# Mutating a minibinder against a UspA family protein

The binder covers a surface made of a β-strand, a neighbouring helix bearing leucines, and nearby loops. This surface belongs to a nucleotide-binding universal stress UspA family protein from Actinomycetes.

Target sequence: MTVLVGFLPTPQGEAAFDAAITEAQRRAEPLLLVNSPRGGAPISAEAADERTIADLTERARRAGVQLHLHTSAHTGELADHLLRTAEEVTASVIVIGLRKRSPVGKLFLGSTAQRILLDADRPVLAVKPHTGTPGATLS

Starting minibinder, 64 residues: DPNYLLFYPQNKKALARSLKEIYRLEPYSKNPEKIKEVIEEYKKTEDFEKAKQLLLKMVELVFD

Backbone model:
């Protein structure tokens, strides 16, 4: 079985990745990261660039988690892509990040999060986005 | 962990488990009266899809 995480290069995507690493460690399972930008081209604002991929890969390695990457673009709804991918890999859990309306706004469920929470046939781990500056006070 | 919620959407029994997760987070919430209102509506709801919608509203409230 595999922990599946939906990732975009955003504060909620980072929070989801951190939670997914912890879940993969706890479950002794590999992690499948899905970065699926809209529109068919892998290079977009939603695509994780090479530096981000290298960083995520190193973080998984340090955590002892086997990371698999799925960076193909999707058409239609992102939620449907994630739900179908979860079925294909027999995901034990789907990890998603929740977002805010603005950097200081209230937390809300976007259409993708609502669709996954409503339509998943397996557990969904919903994660608050990171707040503030992580690691700024290293001692 | 107050930053994580494990939601079980699979069936009616799973929704009861999701509600336990929401109860676990309720003490950390800034919306306790709104959560209680939605819980009371959830208890009256027999329709599975409507019950899921009410639980989703509670997810948003517990993390707000």
């Amino acid at each position: 079985m595999t922990v599946l995480v939906g990732f975009l290069p955003t504060p909620q995507g980072e929070a989801a990745f951190d939670a997914a690493i912890t879940e993969a460690q706890r479950r002794a399972e590999p992690l499948l990261l899905v970065n699926s930008p809209r529109g068919g081209a892998p290079i977009s604002a939603e695509a994780a660039d090479e530096r981000t991929i290298a960083d995520l890969t190193e973080r998984a390695r340090r955590a002892g988690v086997q990371l698999h990457l799925h960076t193909s673009a999707h058409t239609g709804e992102l939620a449907d892509h994630l739900l179908r991918t979860a079925e294909e890999v027999t995901a034990s859990v789907i990890v998603i990040g929740l977002r805010k309306r603005s950097p200081v706004g209230k937390l809300f469920l976007g259409s993708t999060a609502q669709r996954i929470l409503l339509d998943a046939d397996r557990p969904v781990l919903a994660v608050k986005p990171h707040t503030g500056t992580p690691g700024a006070t290293l001692s | 962990d107050p930053n994580y919620l494990l939601f079980y959407p699979q069936n009616k029994k799973a929704l009861a488990r999701s509600l336990k997760e929401i109860y676990r987070l309720e003490p950390y919430s800034k919306n306790p009266e709104k959560i209680k209102e939605v819980i009371e509506e959830y208890k009256k709801t027999e329709d599975f899809e409507k019950a899921k919608q009410l639980l989703l509203k509670m997810v948003e409230l517990v993390f707000d």

All structures and effects on binding here are computed, so they are plausible estimates rather than measurements. Each design mutates the parent, meaning the best binder so far.

## Lys52Tyr and Val59Ile

Q: In the binder's third helix, Lys52 rests on target Leu118 and hydrogen-bonds to its backbone, while Val59 grazes target Leu109. Are Lys52Tyr and Val59Ile expected to increase affinity?

A: No; a large decrease is expected. Tyr52 still touches target Leu118 but bonds to the backbone of target Gln114, and Ile59 meets target Leu117. Binder Gln53 loses its contact, suggesting that the added bulk shifts the helix.

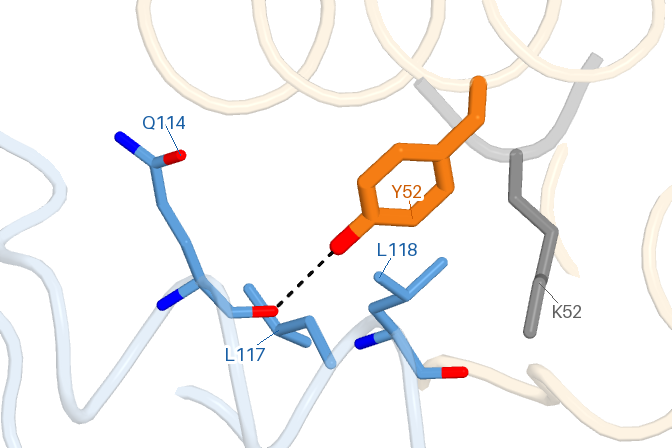
Lys52Tyr near target Gln114, Leu117 and Leu118, with the old side chain gray, the new one orange and target residues blue. In every panel, a dashed line is a polar contact in that particular model; the discussion ignores those that don't recur across predictions.

## Asn3Pro, Pro9Trp and Gln10Arg

Q: Binder Asn3 shares a backbone hydrogen bond with target Lys128; loop residues Pro9 and Gln10 cover target Ala120 to Arg122. Is the Asn3Pro, Pro9Trp, Gln10Arg variant predicted to lose affinity?

A: Yes, heavily, and no reliable bound arrangement emerges. Proline may disturb backbone pairing, or tryptophan may crowd the loop.

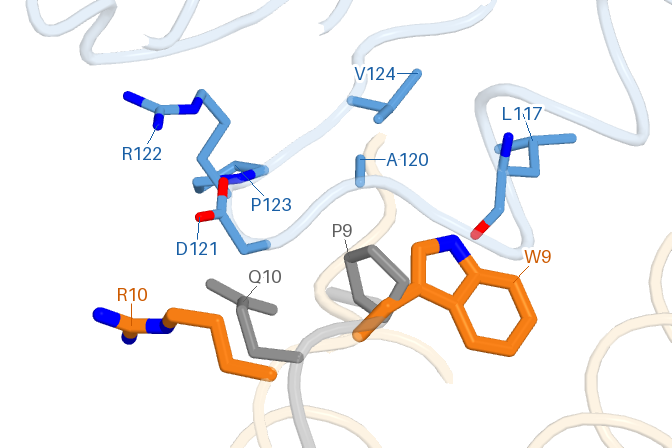
Pro9Trp and Gln10Arg near target Ala120, Asp121 and Arg122.

## Asn3Met, Phe7Met and Phe63Val

Q: Binder Asn3 pairs with target Lys128. Strand residue Phe7 pairs with target Val124 and touches target Leu117; helical Phe63 lies against target Leu98, Leu107 and Lys128. Do Asn3Met, Phe7Met and Phe63Val make a better or a worse binder?

A: A much worse binder is predicted. The backbone bonds survive, but positions 3 and 63 stop packing against target Lys128. Smaller replacements for both rings probably fill the surface less well.

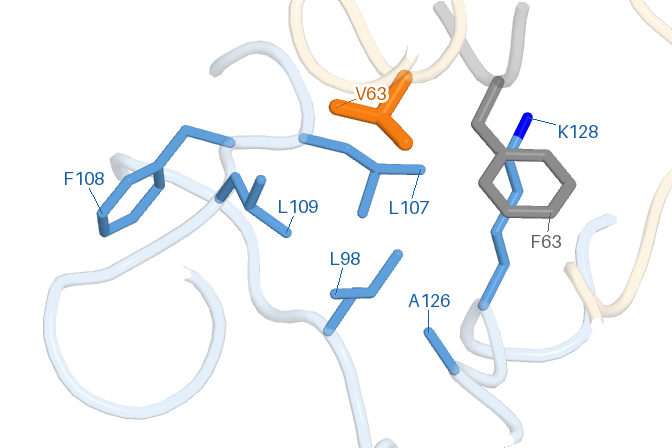
Phe63Val near target Leu98, Leu107 and Lys128.

## Leu6His, Phe7Gln and Phe63Trp

Q: Binder strand residue Leu6 touches target Pro123 and Leu125, while Phe7 and Phe63 cover target leucines. What do Leu6His, Phe7Gln and Phe63Trp do to binding?

A: They greatly weaken predicted binding, leaving the binder's placement uncertain. A more polar strand and an oversized ring could each contribute.

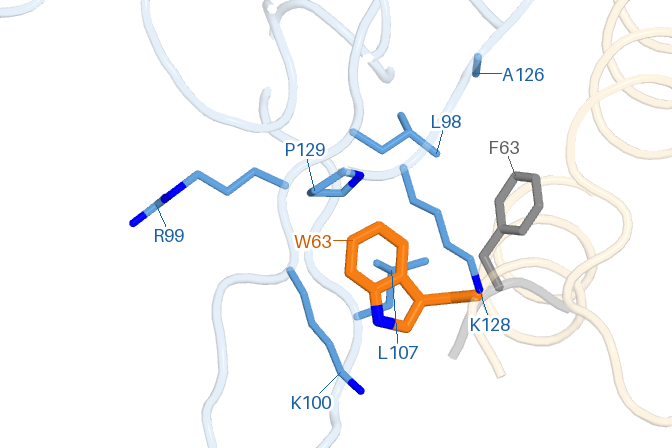
Phe63Trp near target Leu98, Leu107 and Lys128.

## Leu5Lys and Phe63Ile

Q: Binder Leu5 pairs its backbone with target Ala126, and Phe63 touches target Leu98 and Leu107. Are Leu5Lys and Phe63Ile expected to increase affinity?

A: No; a steep decrease is expected, with no dependable complex. Charge on the strand or a β-branched residue in the helix may fit poorly.

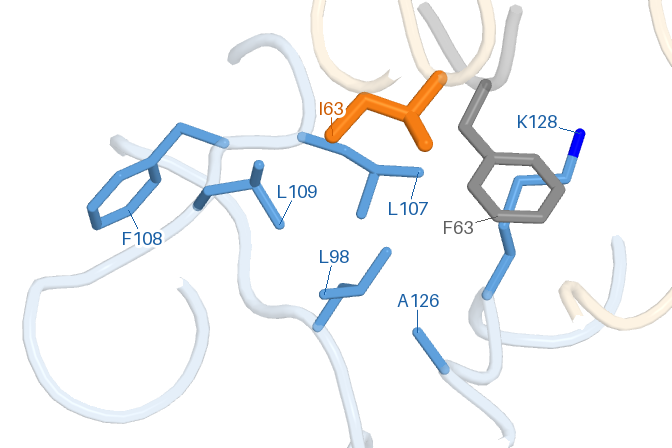
Phe63Ile near target Leu98, Leu107 and Ala126.

## Leu5Phe, Leu6Lys and Phe63Met

Q: Binder Leu5 and Leu6 lie along target Ala126 and Leu125, and Phe63 reaches target Leu98. Does the Leu5Phe, Leu6Lys, Phe63Met variant lose affinity?

A: Yes, a loss is predicted. Phe5 adds packing against target Ala126, and Lys6 forms a salt bridge with target Glu23, close to the target's positive Arg26 and Arg27. Met63 misses target Leu98, which may help outweigh those gains.

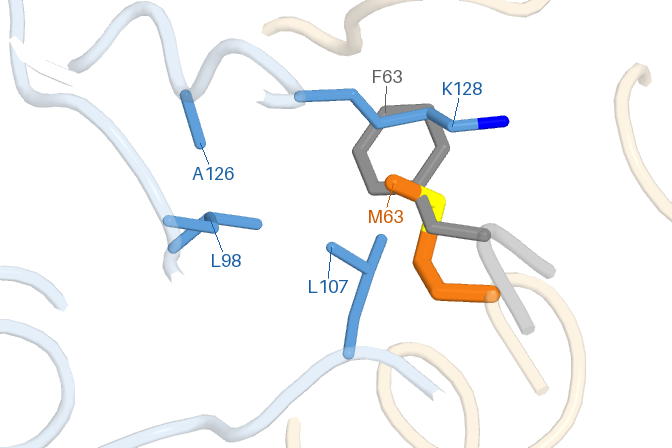
Phe63Met near target Leu98, Leu107 and Lys128.

## Leu5Pro and Leu56Phe

Q: Binder Leu5 pairs with target Ala126, while helical Leu56 nestles among target Leu109, Gln114, Leu117 and Leu118. Would you judge the binder better or worse with Leu5Pro and Leu56Phe?

A: Far worse, as modelled, with no settled binding position. Proline lacks the amide hydrogen used in strand pairing, and phenylalanine may overfill its site.

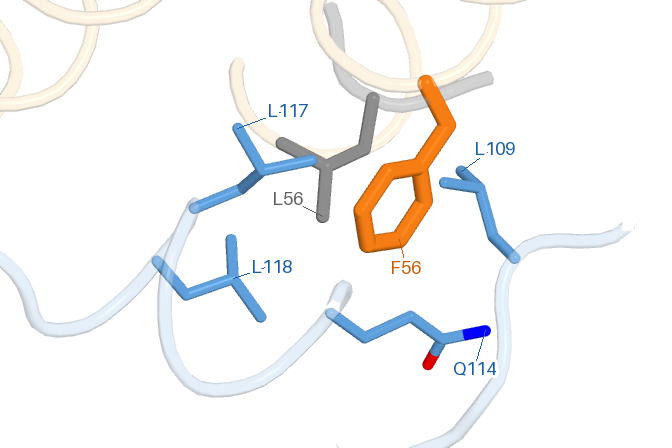
Leu56Phe near target Leu109, Gln114, Leu117 and Leu118.

## Phe63Glu and Asp64Gln

Q: Binder Phe63 covers target Leu98 and Leu107, and terminal Asp64 touches target Lys106. What do Phe63Glu and Asp64Gln do to binding?

A: They sharply weaken computed binding, and the binder cannot be placed reliably. A carboxylate probably suits those leucines poorly.

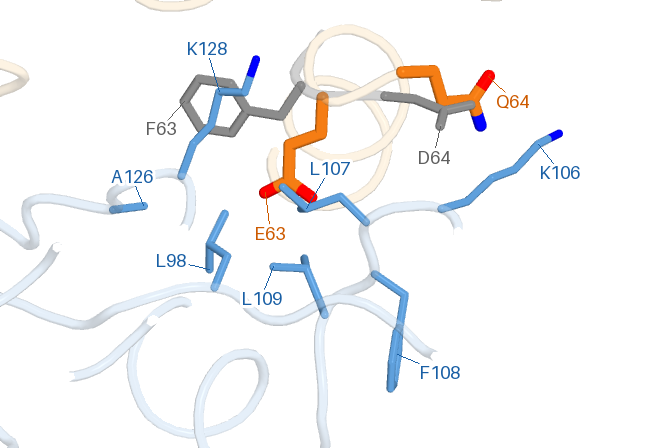
Phe63Glu and Asp64Gln, overlaid on the parent's pose, near target Leu98, Lys106 and Leu107.

## Leu6Val, Phe7Glu and Asp64Leu

Q: Binder Leu6, Phe7 and Asp64 touch target Leu125, Leu117 and Lys106, respectively. Should Leu6Val, Phe7Glu and Asp64Leu increase affinity?

A: No; a large decrease is expected, without a trustworthy bound structure. Placing charge against target Leu117 is one plausible cause.

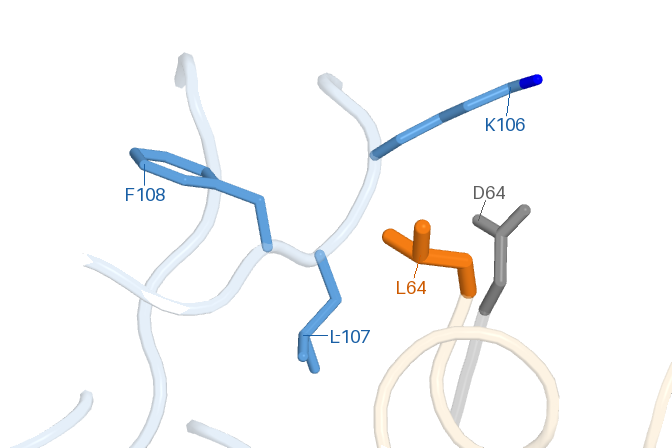
Asp64Leu, overlaid on the parent's pose, near target Lys106, Leu107 and Phe108.

## Leu6Ala and Phe7His

Q: Binder Leu6 rests on target Pro123 and Leu125, and Phe7 on target Leu117. Does the Leu6Ala, Phe7His variant lose affinity?

A: Yes, much predicted affinity is lost. His7 keeps the old contacts, but Ala6 hardly reaches the target, and binder Lys52 loses its hydrogen bond. Reduced hydrophobic burial may be responsible.

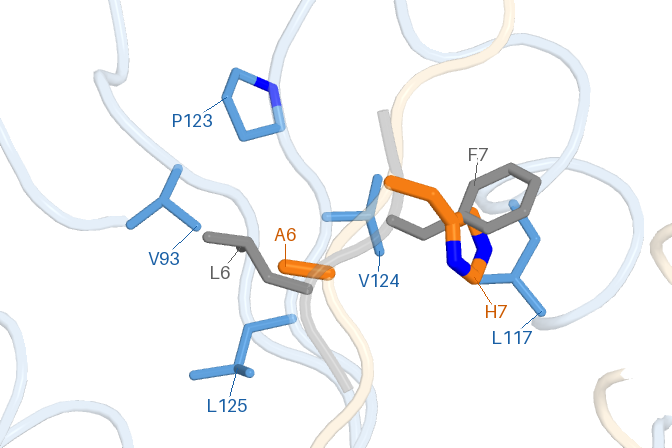
Leu6Ala and Phe7His near target Leu117, Pro123 and Leu125.

## Tyr4Ser and Leu6Arg

Q: On the binder's strand, Tyr4 touches target Ala19, Leu125 and Val127, and Leu6 touches target Pro123 and Leu125. Do Tyr4Ser and Leu6Arg make a better or a worse binder?

A: A better binder is predicted, and it becomes the parent. Ser4 retains target Leu125 and Val127. Arg6 lies against target Leu125 and forms a salt bridge with target Glu23, despite the target's nearby Arg26 and Arg27. The bridge may help, but Lys6 made it in a losing design, and serine's share is unknown.

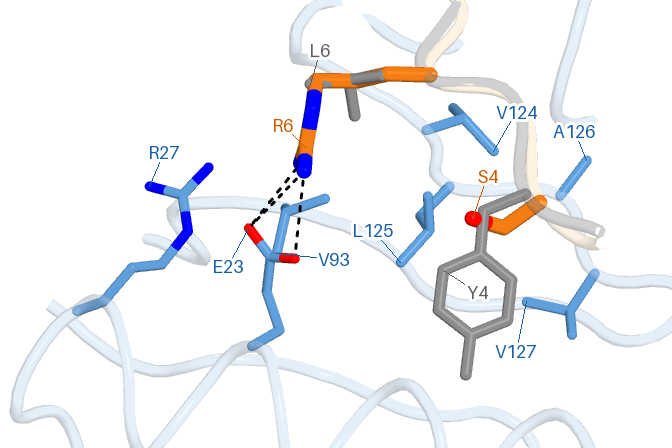
Tyr4Ser and Leu6Arg near target Glu23, Arg27, Leu125 and Val127.

## Leu5Gln and Phe63Trp

Q: Binder Leu5 pairs with target Ala126, and Phe63 sits against target Leu98, Leu107 and Lys128. What do Leu5Gln and Phe63Trp do to binding?

A: They severely weaken predicted binding. As in the earlier Trp63 design, no clear docking emerges, so the ring may be too large, though it never changes alone.

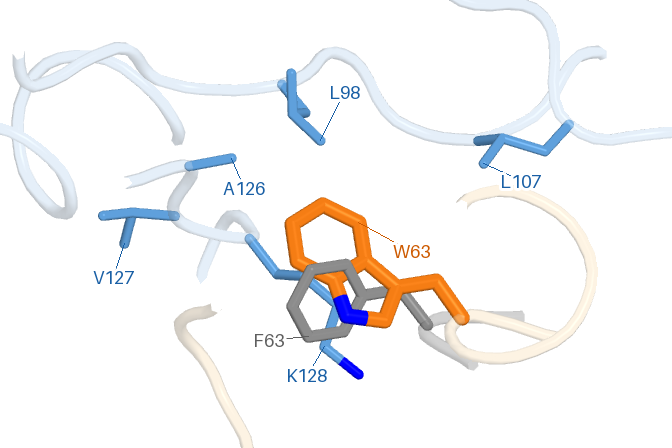
Phe63Trp near target Leu98, Leu107 and Ala126.

## Gln10Lys and Ala16Glu

Q: Binder Gln10 touches target Asp121 and Arg122; Ala16, in the first helix, has no lasting target contact. Are Gln10Lys and Ala16Glu expected to increase affinity?

A: Yes, an increase is expected, and both carry forward. Lys10 only brushes target Asp121, and Glu16 has no steady partner. Charge attraction is possible, but the contacts do not explain the gain.

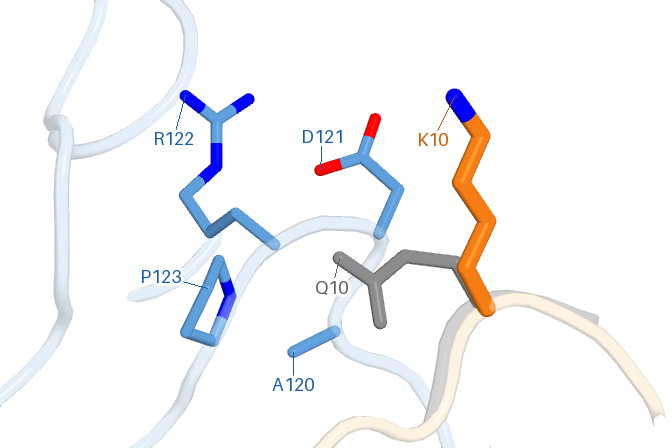
Gln10Lys near target Asp121 and Arg122.

## Lys12Glu, Glu60Ile and Phe63Leu

Q: Binder Lys12 has no regular target contact, helical Glu60 touches target Leu109 and bonds to its backbone, and Phe63 covers target Leu98 and Leu107. Does the Lys12Glu, Glu60Ile, Phe63Leu variant lose affinity?

A: No, predicted affinity is roughly preserved, and the parent stays. Leu63 holds only target Lys128, but Ile60 spreads over target Leu107, Phe108 and Leu109, perhaps compensating.

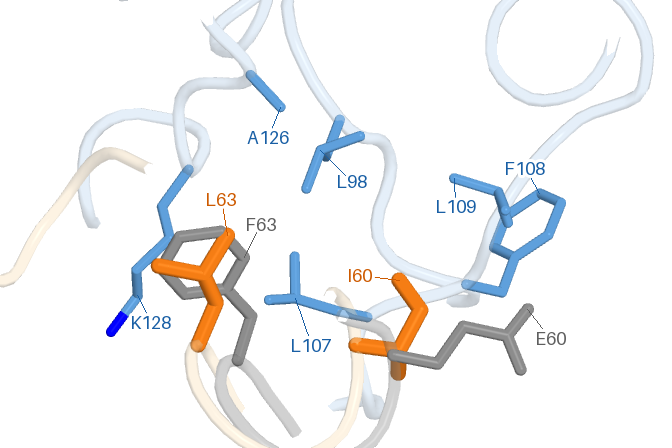
Glu60Ile and Phe63Leu near target Leu107, Phe108, Leu109 and Lys128.

## Arg6His and Phe63Glu

Q: Binder Arg6 bridges to target Glu23, and Phe63 reaches target Leu98. Would you expect a better or a worse binder from Arg6His and Phe63Glu?

A: A far worse one is predicted. Both contacts disappear, and a new salt bridge from Glu63 to target Lys128 apparently cannot replace them.

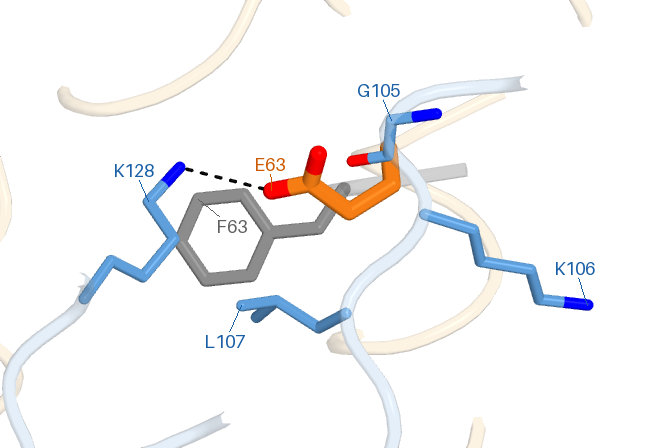
Phe63Glu, with the parent overlaid on the new pose, near target Leu107 and Lys128.

## Phe7Leu, Glu60Lys and Asp64Glu

Q: Binder Phe7 touches target Leu117, while Glu60 and Asp64 bond to the backbones of target Leu109 and Leu107, respectively. What do Phe7Leu, Glu60Lys and Asp64Glu do to binding?

A: They greatly weaken modelled binding. Leu7 keeps its partners and Lys60 touches target Leu109 and Gln114, but both hydrogen bonds vanish. The smaller side chain at 7 and a looser terminus may each matter.

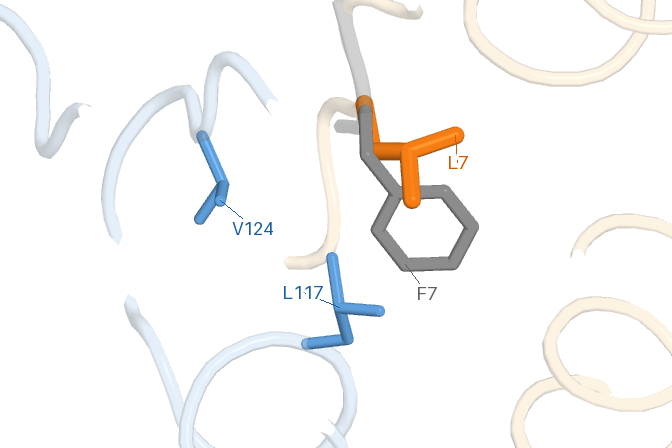
Phe7Leu near target Leu117 and Val124.

## Leu5Phe and Glu60Ile

Q: Binder Leu5 and Glu60 bond to the backbones of target Ala126 and Leu109, respectively. Are Leu5Phe and Glu60Ile expected to increase affinity?

A: No; a decrease is expected. Phe5 stays paired, Ile60 touches target Leu109 without the bond, and binder Leu56 loses target Gln114. Both Phe5 designs fare worse, which casts suspicion on its bulk without isolating it.

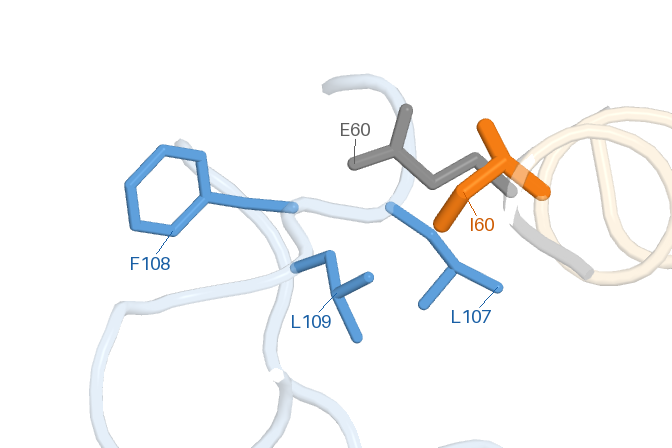
Glu60Ile near target Leu107, Phe108 and Leu109.

## Pro9Ser, Val59Leu and Glu60Ile

Q: Binder Pro9 touches target Ala120 and Arg122, Val59 skims target Leu98 and Leu107, and Glu60 bonds to target Leu109. Does the Pro9Ser, Val59Leu, Glu60Ile variant lose affinity?

A: No, it gains predicted affinity, and all three are kept. Ser9 hydrogen-bonds to the backbones of target Leu117, Leu118 and Ala120, Leu59 reaches target Leu117, and Ile60 rests on target Leu109. Serine may cap the end of the target helix, which proline cannot do, while leucine adds hydrophobic contact.

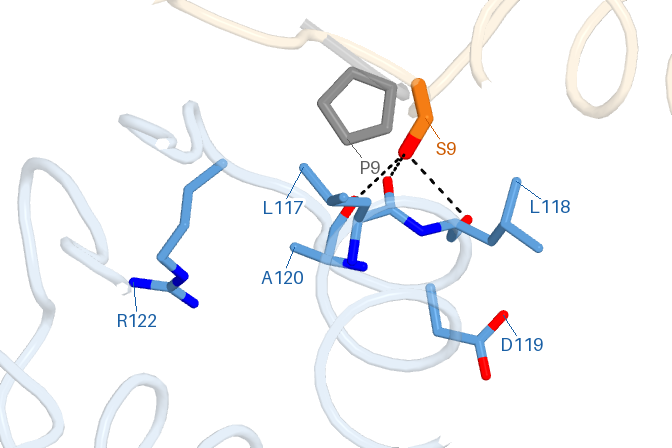
Pro9Ser near target Leu117, Leu118 and Ala120.

## The resulting binder

The best design carries Tyr4Ser, Leu6Arg, Pro9Ser, Gln10Lys, Ala16Glu, Val59Leu and Glu60Ile. It is predicted to bind far better than the start, with a confidently modelled interface.

Final sequence: DPNSLRFYSKNKKALERSLKEIYRLEPYSKNPEKIKEVIEEYKKTEDFEKAKQLLLKMLILVFD

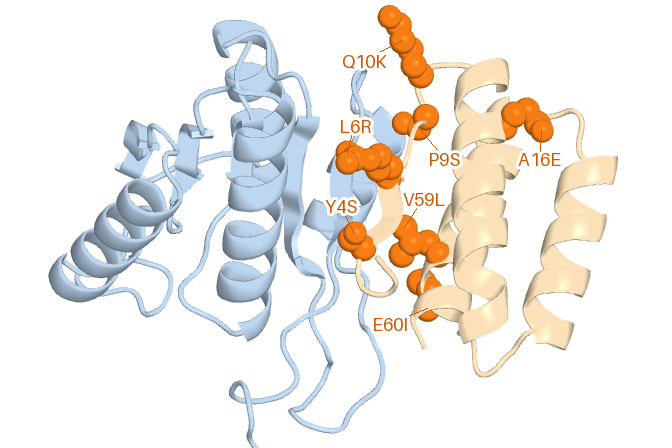
The final complex, with the target pale blue, the binder pale orange and mutated side chains as orange spheres.

## What this target wants

The predictions favor backbone pairing of binder positions 3, 5 and 7 with target Lys128, Ala126 and Val124. Beside this strand, they favor hydrophobic Phe7, Leu56, Leu59 and Phe63 against the target's leucines; Ile60 appears acceptable, with mixed results. Favored polar residues are Arg6 facing target Glu23, accompanied by a small Ser4, and Ser9 at the end of the target helix. Lys10 and Glu16 are favored together for unclear reasons.

The predictions argue against replacing Leu5 or Phe7, and against charge or tryptophan at 63, where only leucine appears in a design that holds steady. Because every design combines mutations, these preferences for single positions remain inferences.